How does a small helical protein grip a surface where exposed hydrophobic side chains lie among charged groups and bare backbone? It must cover the greasy parts without stranding polar atoms away from water. That is the problem for this 71-residue minibinder against the UPF0178 protein GCM10010918_06670 from Bacillales.

Target sequence, possibly one domain of the protein: MQVSKPTIVVDGDACPVKTEIAQVARAYETPVLMVSSYDHRLEAQPGVRVIQVDSSDQSVDLYIVNHIVKGDIVITQDFGLACIAIGKGAVVLSNRGETYSDANIDYLMERRHESAKKRRGGGKTKGPKAMTQDDRDRFQQKLTKVLRNLQEKEDI

Starting binder: SRELVRQMRDLIKEILRVAKSYGVDSEELRKFFRKIFKLFKKMTESEQRDFLRFFRKRYRKFKRFLEKAAQ

This is the structural model for those sequences.
């Protein structure tokens, strides 16, 4: 039985690290599948396949669930998609590179603790902070570690 | 709080049962929720209330997602 190469599957709606994903994946010759709705036009890049789906509710998530296999790497901020992907044996990373399987409360909240925002009494709809270069570098380091570990596991 | 811990435990059990009924059952997923529960028990009561509210919202979306994926 042939072991298939892992694919990095990206929930492309609102993903701020697409360039970083492509750069790391290229270095490790890992295929990338970017899935987004028609509201988020993506440019194709070498080694990156782009799939666009309807903007209807959860169409991106449904496409990803139906196309991931055990061993794939899923990049998503969606808790439901993360749970399904974990259940299918995928490695799941946030847009900041944190692994859902190593559960971190800040991570699961994704928006930096709702209780902290409530204690300050403001910012009902405050979105996530813009990605800094340090955040992007950290994401690259974390994704690199995941890909390196997967290649070492295959060699055993 | 003991009541909030009980509510979280029951919610996790329900999530895992629903996921299993749609064919999503793995040791990886069970480990994930065990880690979440362990972290939840270390939260303050205020954090626990906020986490449960957040988690229930995510669960409703998750359940609808599973129903669609099964079709």
């Amino acid at each position: 039985m042939q072991v298939s190469k892992p694919t990095i599957v990206v929930d492309g709606d609102a993903c701020p690290v697409k360039t970083e994903i492509a750069q790391v994946a290229r270095a490790y010759e890992t295929p990338v599948l970017m899935v987004s709705s028609y509201d988020h036009r993506l440019e194709a890049q070498p080694g990156v396949r782009v799939i666009q789906v309807d903007s209807s509710d959860q169409s991106v998530d449904l496409y990803i669930v139906n196309h991931i296999v055990k061993g794939d790497i899923v990049i998503t901020q969606d808790f439901g998609l993360a749970c399904i992907a974990i259940g299918k044996g995928a490695v799941v990373l946030s847009n900041r590179g944190e692994t859902y399987s190593d559960a971190n409360i800040d991570y699961l909240m994704e928006r930096r603790h709702e209780s902290a925002k409530k204690r300050r009494g403001g910012g009902k709809t405050k979105g996530p902070k813009a990605m800094t270069q340090d955040d992007r570098d950290r994401f690259q380091q974390k994704l690199t570690k995941v890909l390196r570990n997967l290649q070492e596991k295959e060699d055993i | 709080s003991r009541e909030l811990v009980r509510q979280m435990r029951d919610l996790i059990k329900e999530i895992l049962r629903v996921a299993k009924s749609y064919g999503v059952d793995s040791e990886e997923l069970r480990k994930f929720f065990r880690k979440i529960f362990k972290l939840f028990k270390k939260m303050t009561e205020s954090e626990q209330r906020d986490f449960l509210r957040f988690f229930r919202k995510r669960y409703r979306k998750f359940k609808r997602f599973l129903e669609k994926a099964a079709q």

Every structure and every verdict on binding here is computed, not measured. Each mutant carries substitutions in the template, the best binder so far. Target residues are labelled as such; all others are the binder's.

## Mutant 1

What does D50S do in helix 3?

Prediction: Binding is essentially unchanged, and the template stays. Neither aspartate nor serine makes a lasting target contact, so the charge seems dispensable.

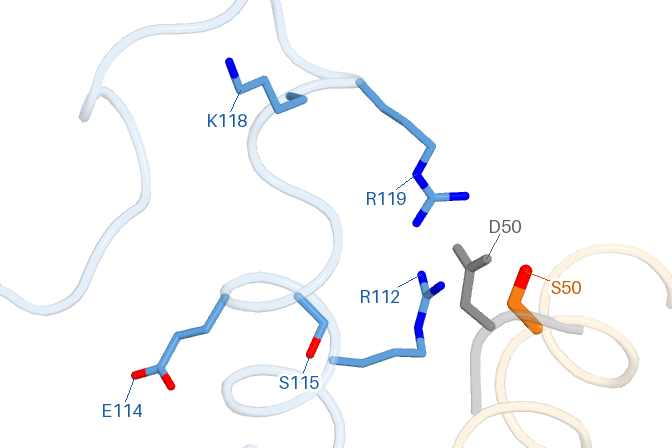
D50S near target R112 and S115, with the old side chain gray, the new one orange and target residues blue. Throughout, dashed lines are the polar contacts of just the one model drawn; the text follows the consensus of the predictions, so the two can differ.

## Mutant 2

How does V24L/F32N, in a loop and helix 2, fare?

Prediction: The pair is expected to reduce affinity. In the template, V24 touches target I84 and G87, while F32 lies against target F79, I86, Y100 and A103. The mutant cannot be placed reliably. Losing a ring from that hydrophobic patch is a plausible cause, though the larger leucine may contribute.

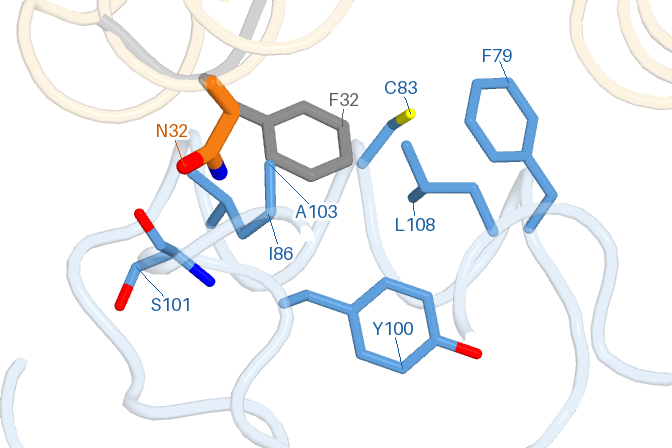
F32N overlaid on the template's pose, near target F79, I86 and Y100.

## Mutant 3

What follows from F62D/R64Y in helix 3?

Prediction: Modelled binding is reduced, and the binder's placement is uncertain. F62 covers target G80, C83 and I84, and R64 pairs with target D57. Burying a carboxylate and giving up a salt bridge could each be costly.

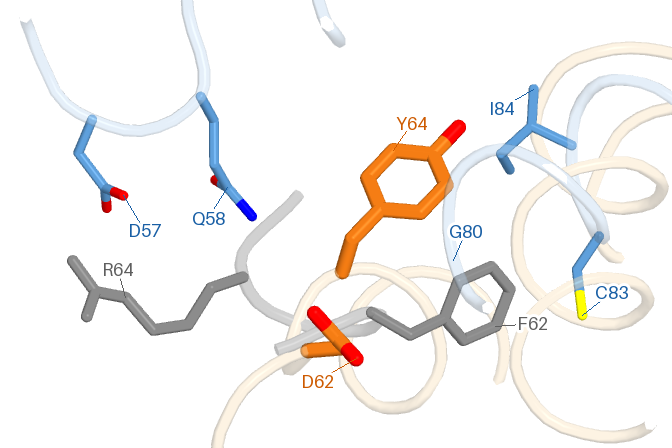
F62D/R64Y overlaid on the template's pose, near target D57, C83 and I84.

## Mutant 4

Does S46E/F55M in helix 3 make a difference?

Prediction: Computed binding is improved, and this becomes the template. Methionine rests on target F79 as phenylalanine does, while position 46 stays clear of the target. A flexible chain may fit that ring better, but the contacts do not show which substitution helps.

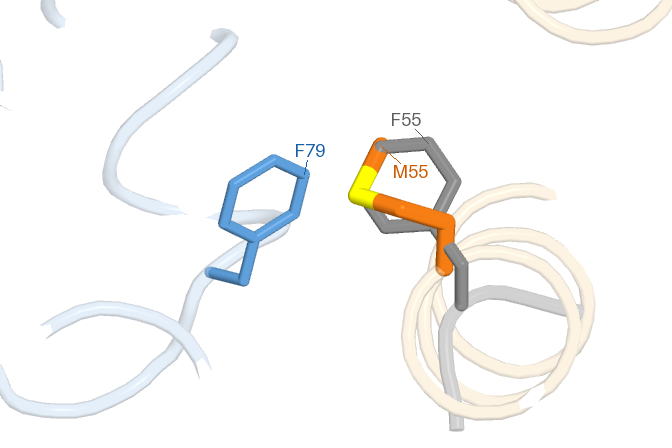
F55M beside target F79.

## Mutant 5

What happens with D50F?

Prediction: A large loss of affinity is expected. D50 has no stable partner in the template, and the mutant has no dependable pose, so contacts cannot explain this. Since serine is tolerated, hydrophobic bulk may be the trouble.

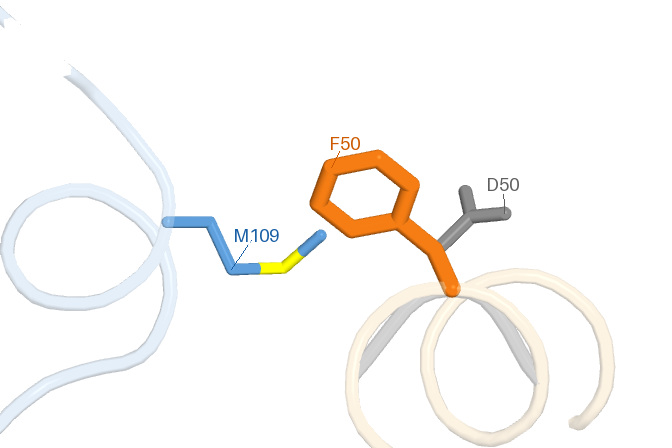
D50F overlaid on the template's pose, near target M109.

## Mutant 6

What is the effect of E47N/F54Y in helix 3?

Prediction: Modelled binding is sharply reduced. Neither original residue holds the target steadily in this template, and no reliable complex emerges for the mutant. Whether the lost charge or the added hydroxyl matters is unresolved.

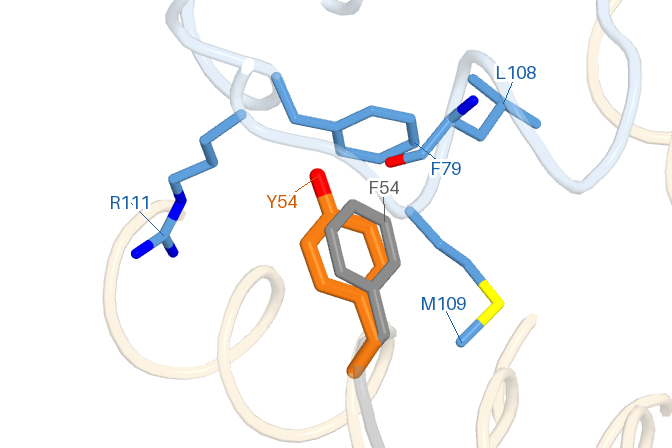
F54Y overlaid on the template's pose, near target F79 and M109.

## Mutant 7

How about L39Q in helix 2?

Prediction: This is expected to enhance affinity greatly, and it is carried forward. Leucine has no consistent contact, whereas glutamine hydrogen-bonds to the backbone of target A103 and I105 and leans on the latter. F51 also regains contact with target I105. The amide probably anchors this edge through bonds a hydrocarbon cannot make.

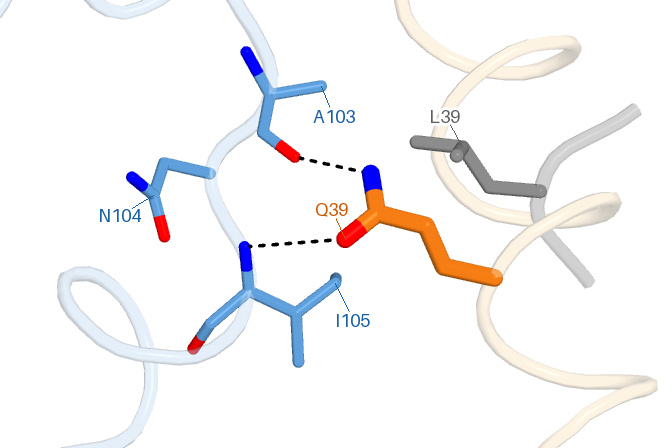
L39Q beside target A103, N104 and I105.

## Mutant 8

What does R58N/F62I do in helix 3?

Prediction: Computed binding is improved, and both substitutions join the template. N58 keeps arginine's contact with target F79 and adds a hydrogen bond to the backbone of target G80. Where F62 covers target G80 and I84, isoleucine also reaches target C83. Either gain may offset the contacts the binder loses with target A103.

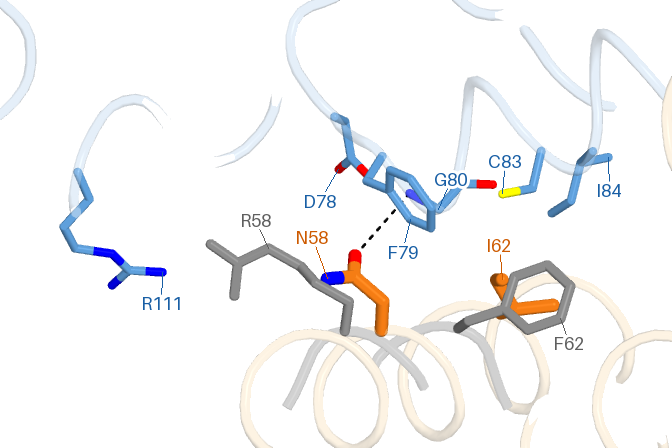
R58N/F62I near target F79, G80, C83 and I84.

## Mutant 9

Where does S26E/A69R, in a loop and helix 3, lead?

Prediction: Lower affinity is expected. S26 sits against target G87 and hydrogen-bonds to the backbone of target I86; glutamate does neither. R69 bonds to target N66, which alanine only grazes, but V24 and L66 leave target I84. The new bond apparently cannot repay these losses.

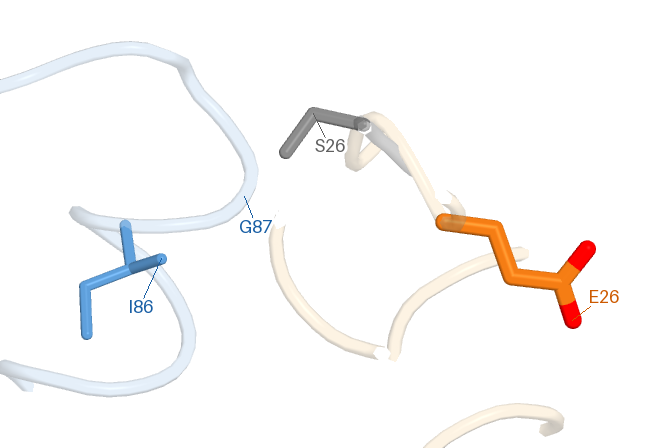
S26E near target I86 and G87.

## Mutant 10

What comes of L29P in helix 2?

Prediction: Modelled binding is greatly reduced. Leucine spans target C83, I86 and G87, but proline keeps only the last, and nearby V24 and S26 lose contacts too. Shorter and lacking a backbone NH, proline probably both uncovers the patch and distorts the helix.

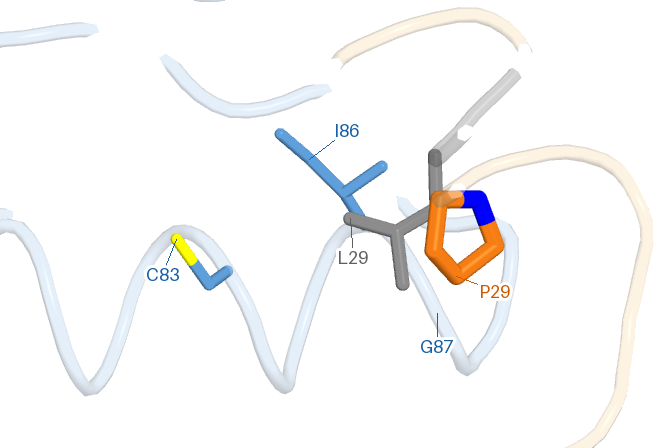
L29P beside target C83, I86 and G87.

## Mutant 11

How does I36E/M55Y, across helices 2 and 3, compare?

Prediction: Together they are expected to reduce affinity severely. I36 contacts target F79 and I105, whereas glutamate merely brushes target L108. Y55 keeps methionine's contact with target F79. A charge in hydrophobic surroundings, crowding by tyrosine, or both could be responsible.

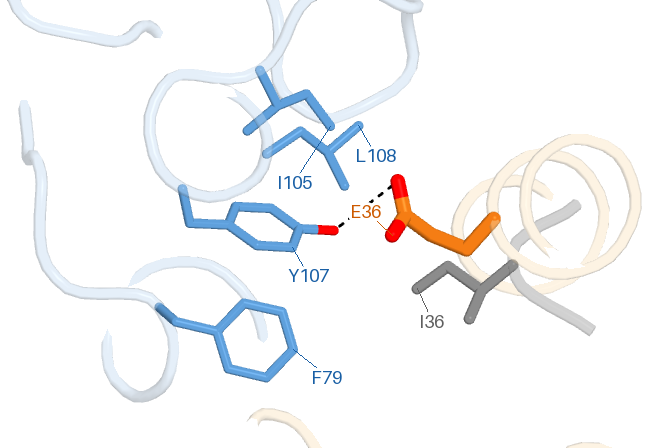
I36E near target F79, I105 and L108.

## Mutant 12

And E28R/F54V, in the same two helices?

Prediction: Computed binding falls steeply. E28 skims target I86, and arginine settles against target I86 and G89. However, F54 lies on target F79 and M109 in this template, and valine engages neither. Its short reach is a likely factor, though the substitutions are not separated.

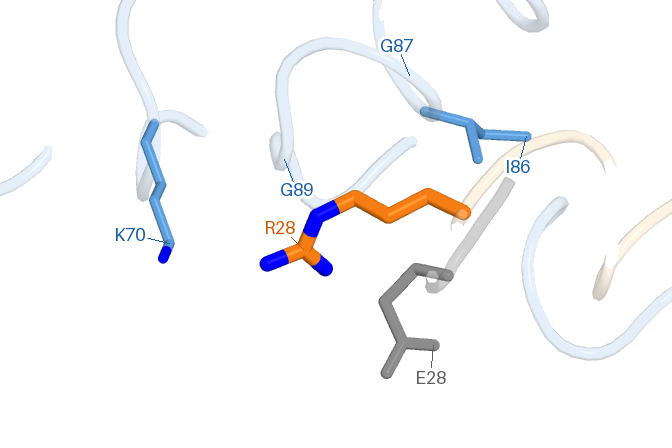
E28R near target I86 and G89.

## Mutant 13

What does M55R change?

Prediction: Much weaker binding is expected. Arginine still meets target F79 and adds a hydrogen bond to the backbone of target L108. Meanwhile, K35 loses a salt bridge to target D102, and Q39 its bond to target I105. Accommodating a long, charged chain here may unsettle helix 2.

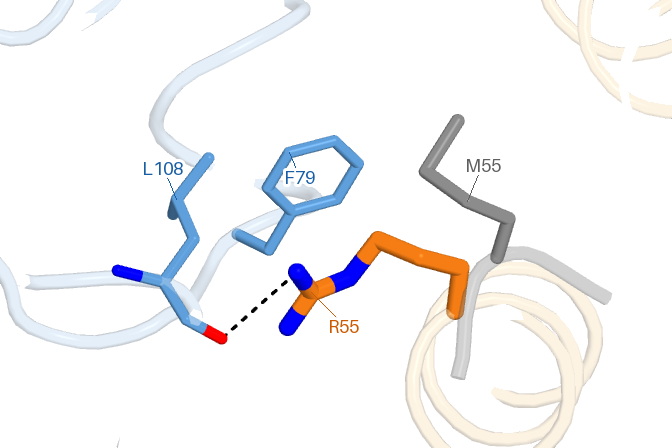
M55R beside target F79 and L108.

## Mutant 14

Does D50E alter binding?

Prediction: Modelled affinity is about the same, so D50 stays. In this template, aspartate forms a salt bridge with target R112; glutamate instead pairs with target R111 and touches target M109. This looks like an even trade at a position tolerant of polar residues.

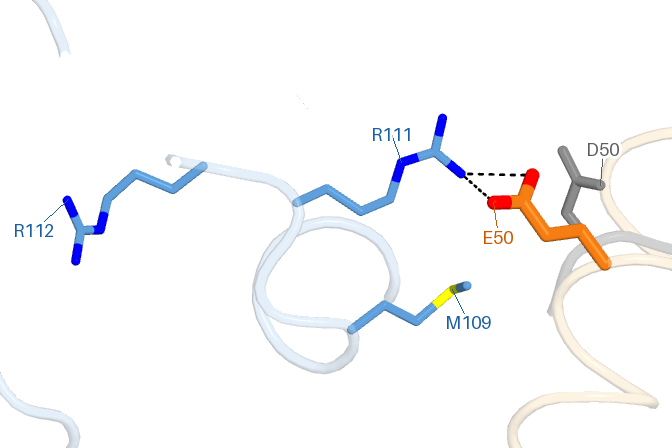
D50E near target M109, R111 and R112.

## Mutant 15

What results from F54Q?

Prediction: Computed binding is reduced. Glutamine gives up the ring's contacts with target F79 and M109 and makes no lasting ones of its own. This single substitution suggests that hydrophobic coverage here matters.

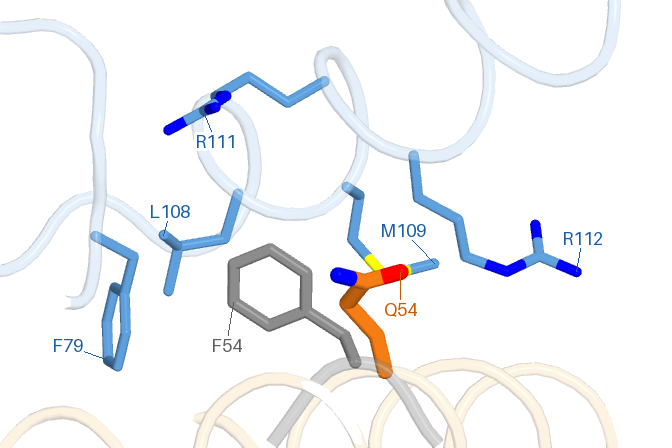
F54Q near target F79 and M109.

## Mutant 16

How does F65I behave, late in helix 3?

Prediction: It is expected to enhance affinity and is kept. Phenylalanine touches target D61 and I84; isoleucine retains both and adds target Q58 and V65. Nearby, K61 gains contacts with target Q58 and D78, and R64 bridges to target D57. The smaller side chain may let the helix seat more closely.

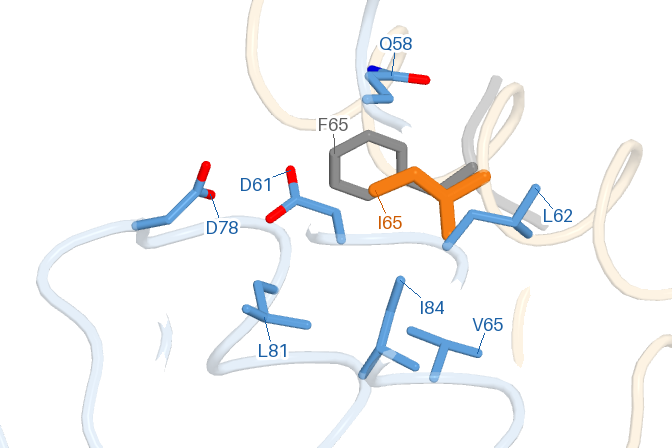
F65I among target Q58, D61, V65 and I84.

## Which design comes out ahead?

Mutant 16, carrying L39Q/S46E/F55M/R58N/F62I/F65I, is best overall. Its complex is confidently modelled, and its predicted binding is greatly improved over the start.

Final binder: SRELVRQMRDLIKEILRVAKSYGVDSEELRKFFRKIFKQFKKMTEEEQRDFLRFMRKNYRKIKRILEKAAQ

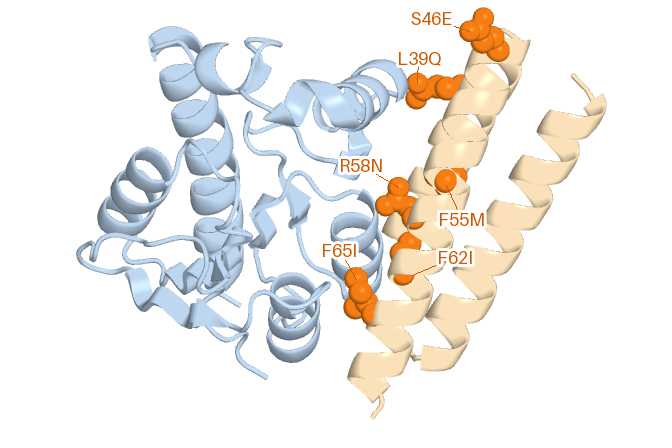
The final complex, with the target pale blue, the binder pale orange and side chains that differ from the start as orange spheres.

## What does this target want from a binder?

The predictions favor hydrophobic cover for two neighboring patches. F32, I36, F54 and M55 surround target F79, while V24, L29, F33, I62, I65 and L66 cover the stretch from target C83 to G87. Bigger is not always better: isoleucine is preferred to phenylalanine at 65, and M55 and I62 each replace a ring within a favorable pair.

Around this core, the models favor neutral polar groups that bond to the target's backbone: S26, N58 and especially Q39. K61 and R64 complement the acidic rim of target D57, D61 and D78, and position 50 accepts serine or either acid.

They disfavor proline at 29, phenylalanine at 50, glutamine at 54 and arginine at 55. With less certainty, because the evidence comes from pairs, they also argue against acids at 26, 36 and 62, asparagine at 32, and tyrosine or valine at 54.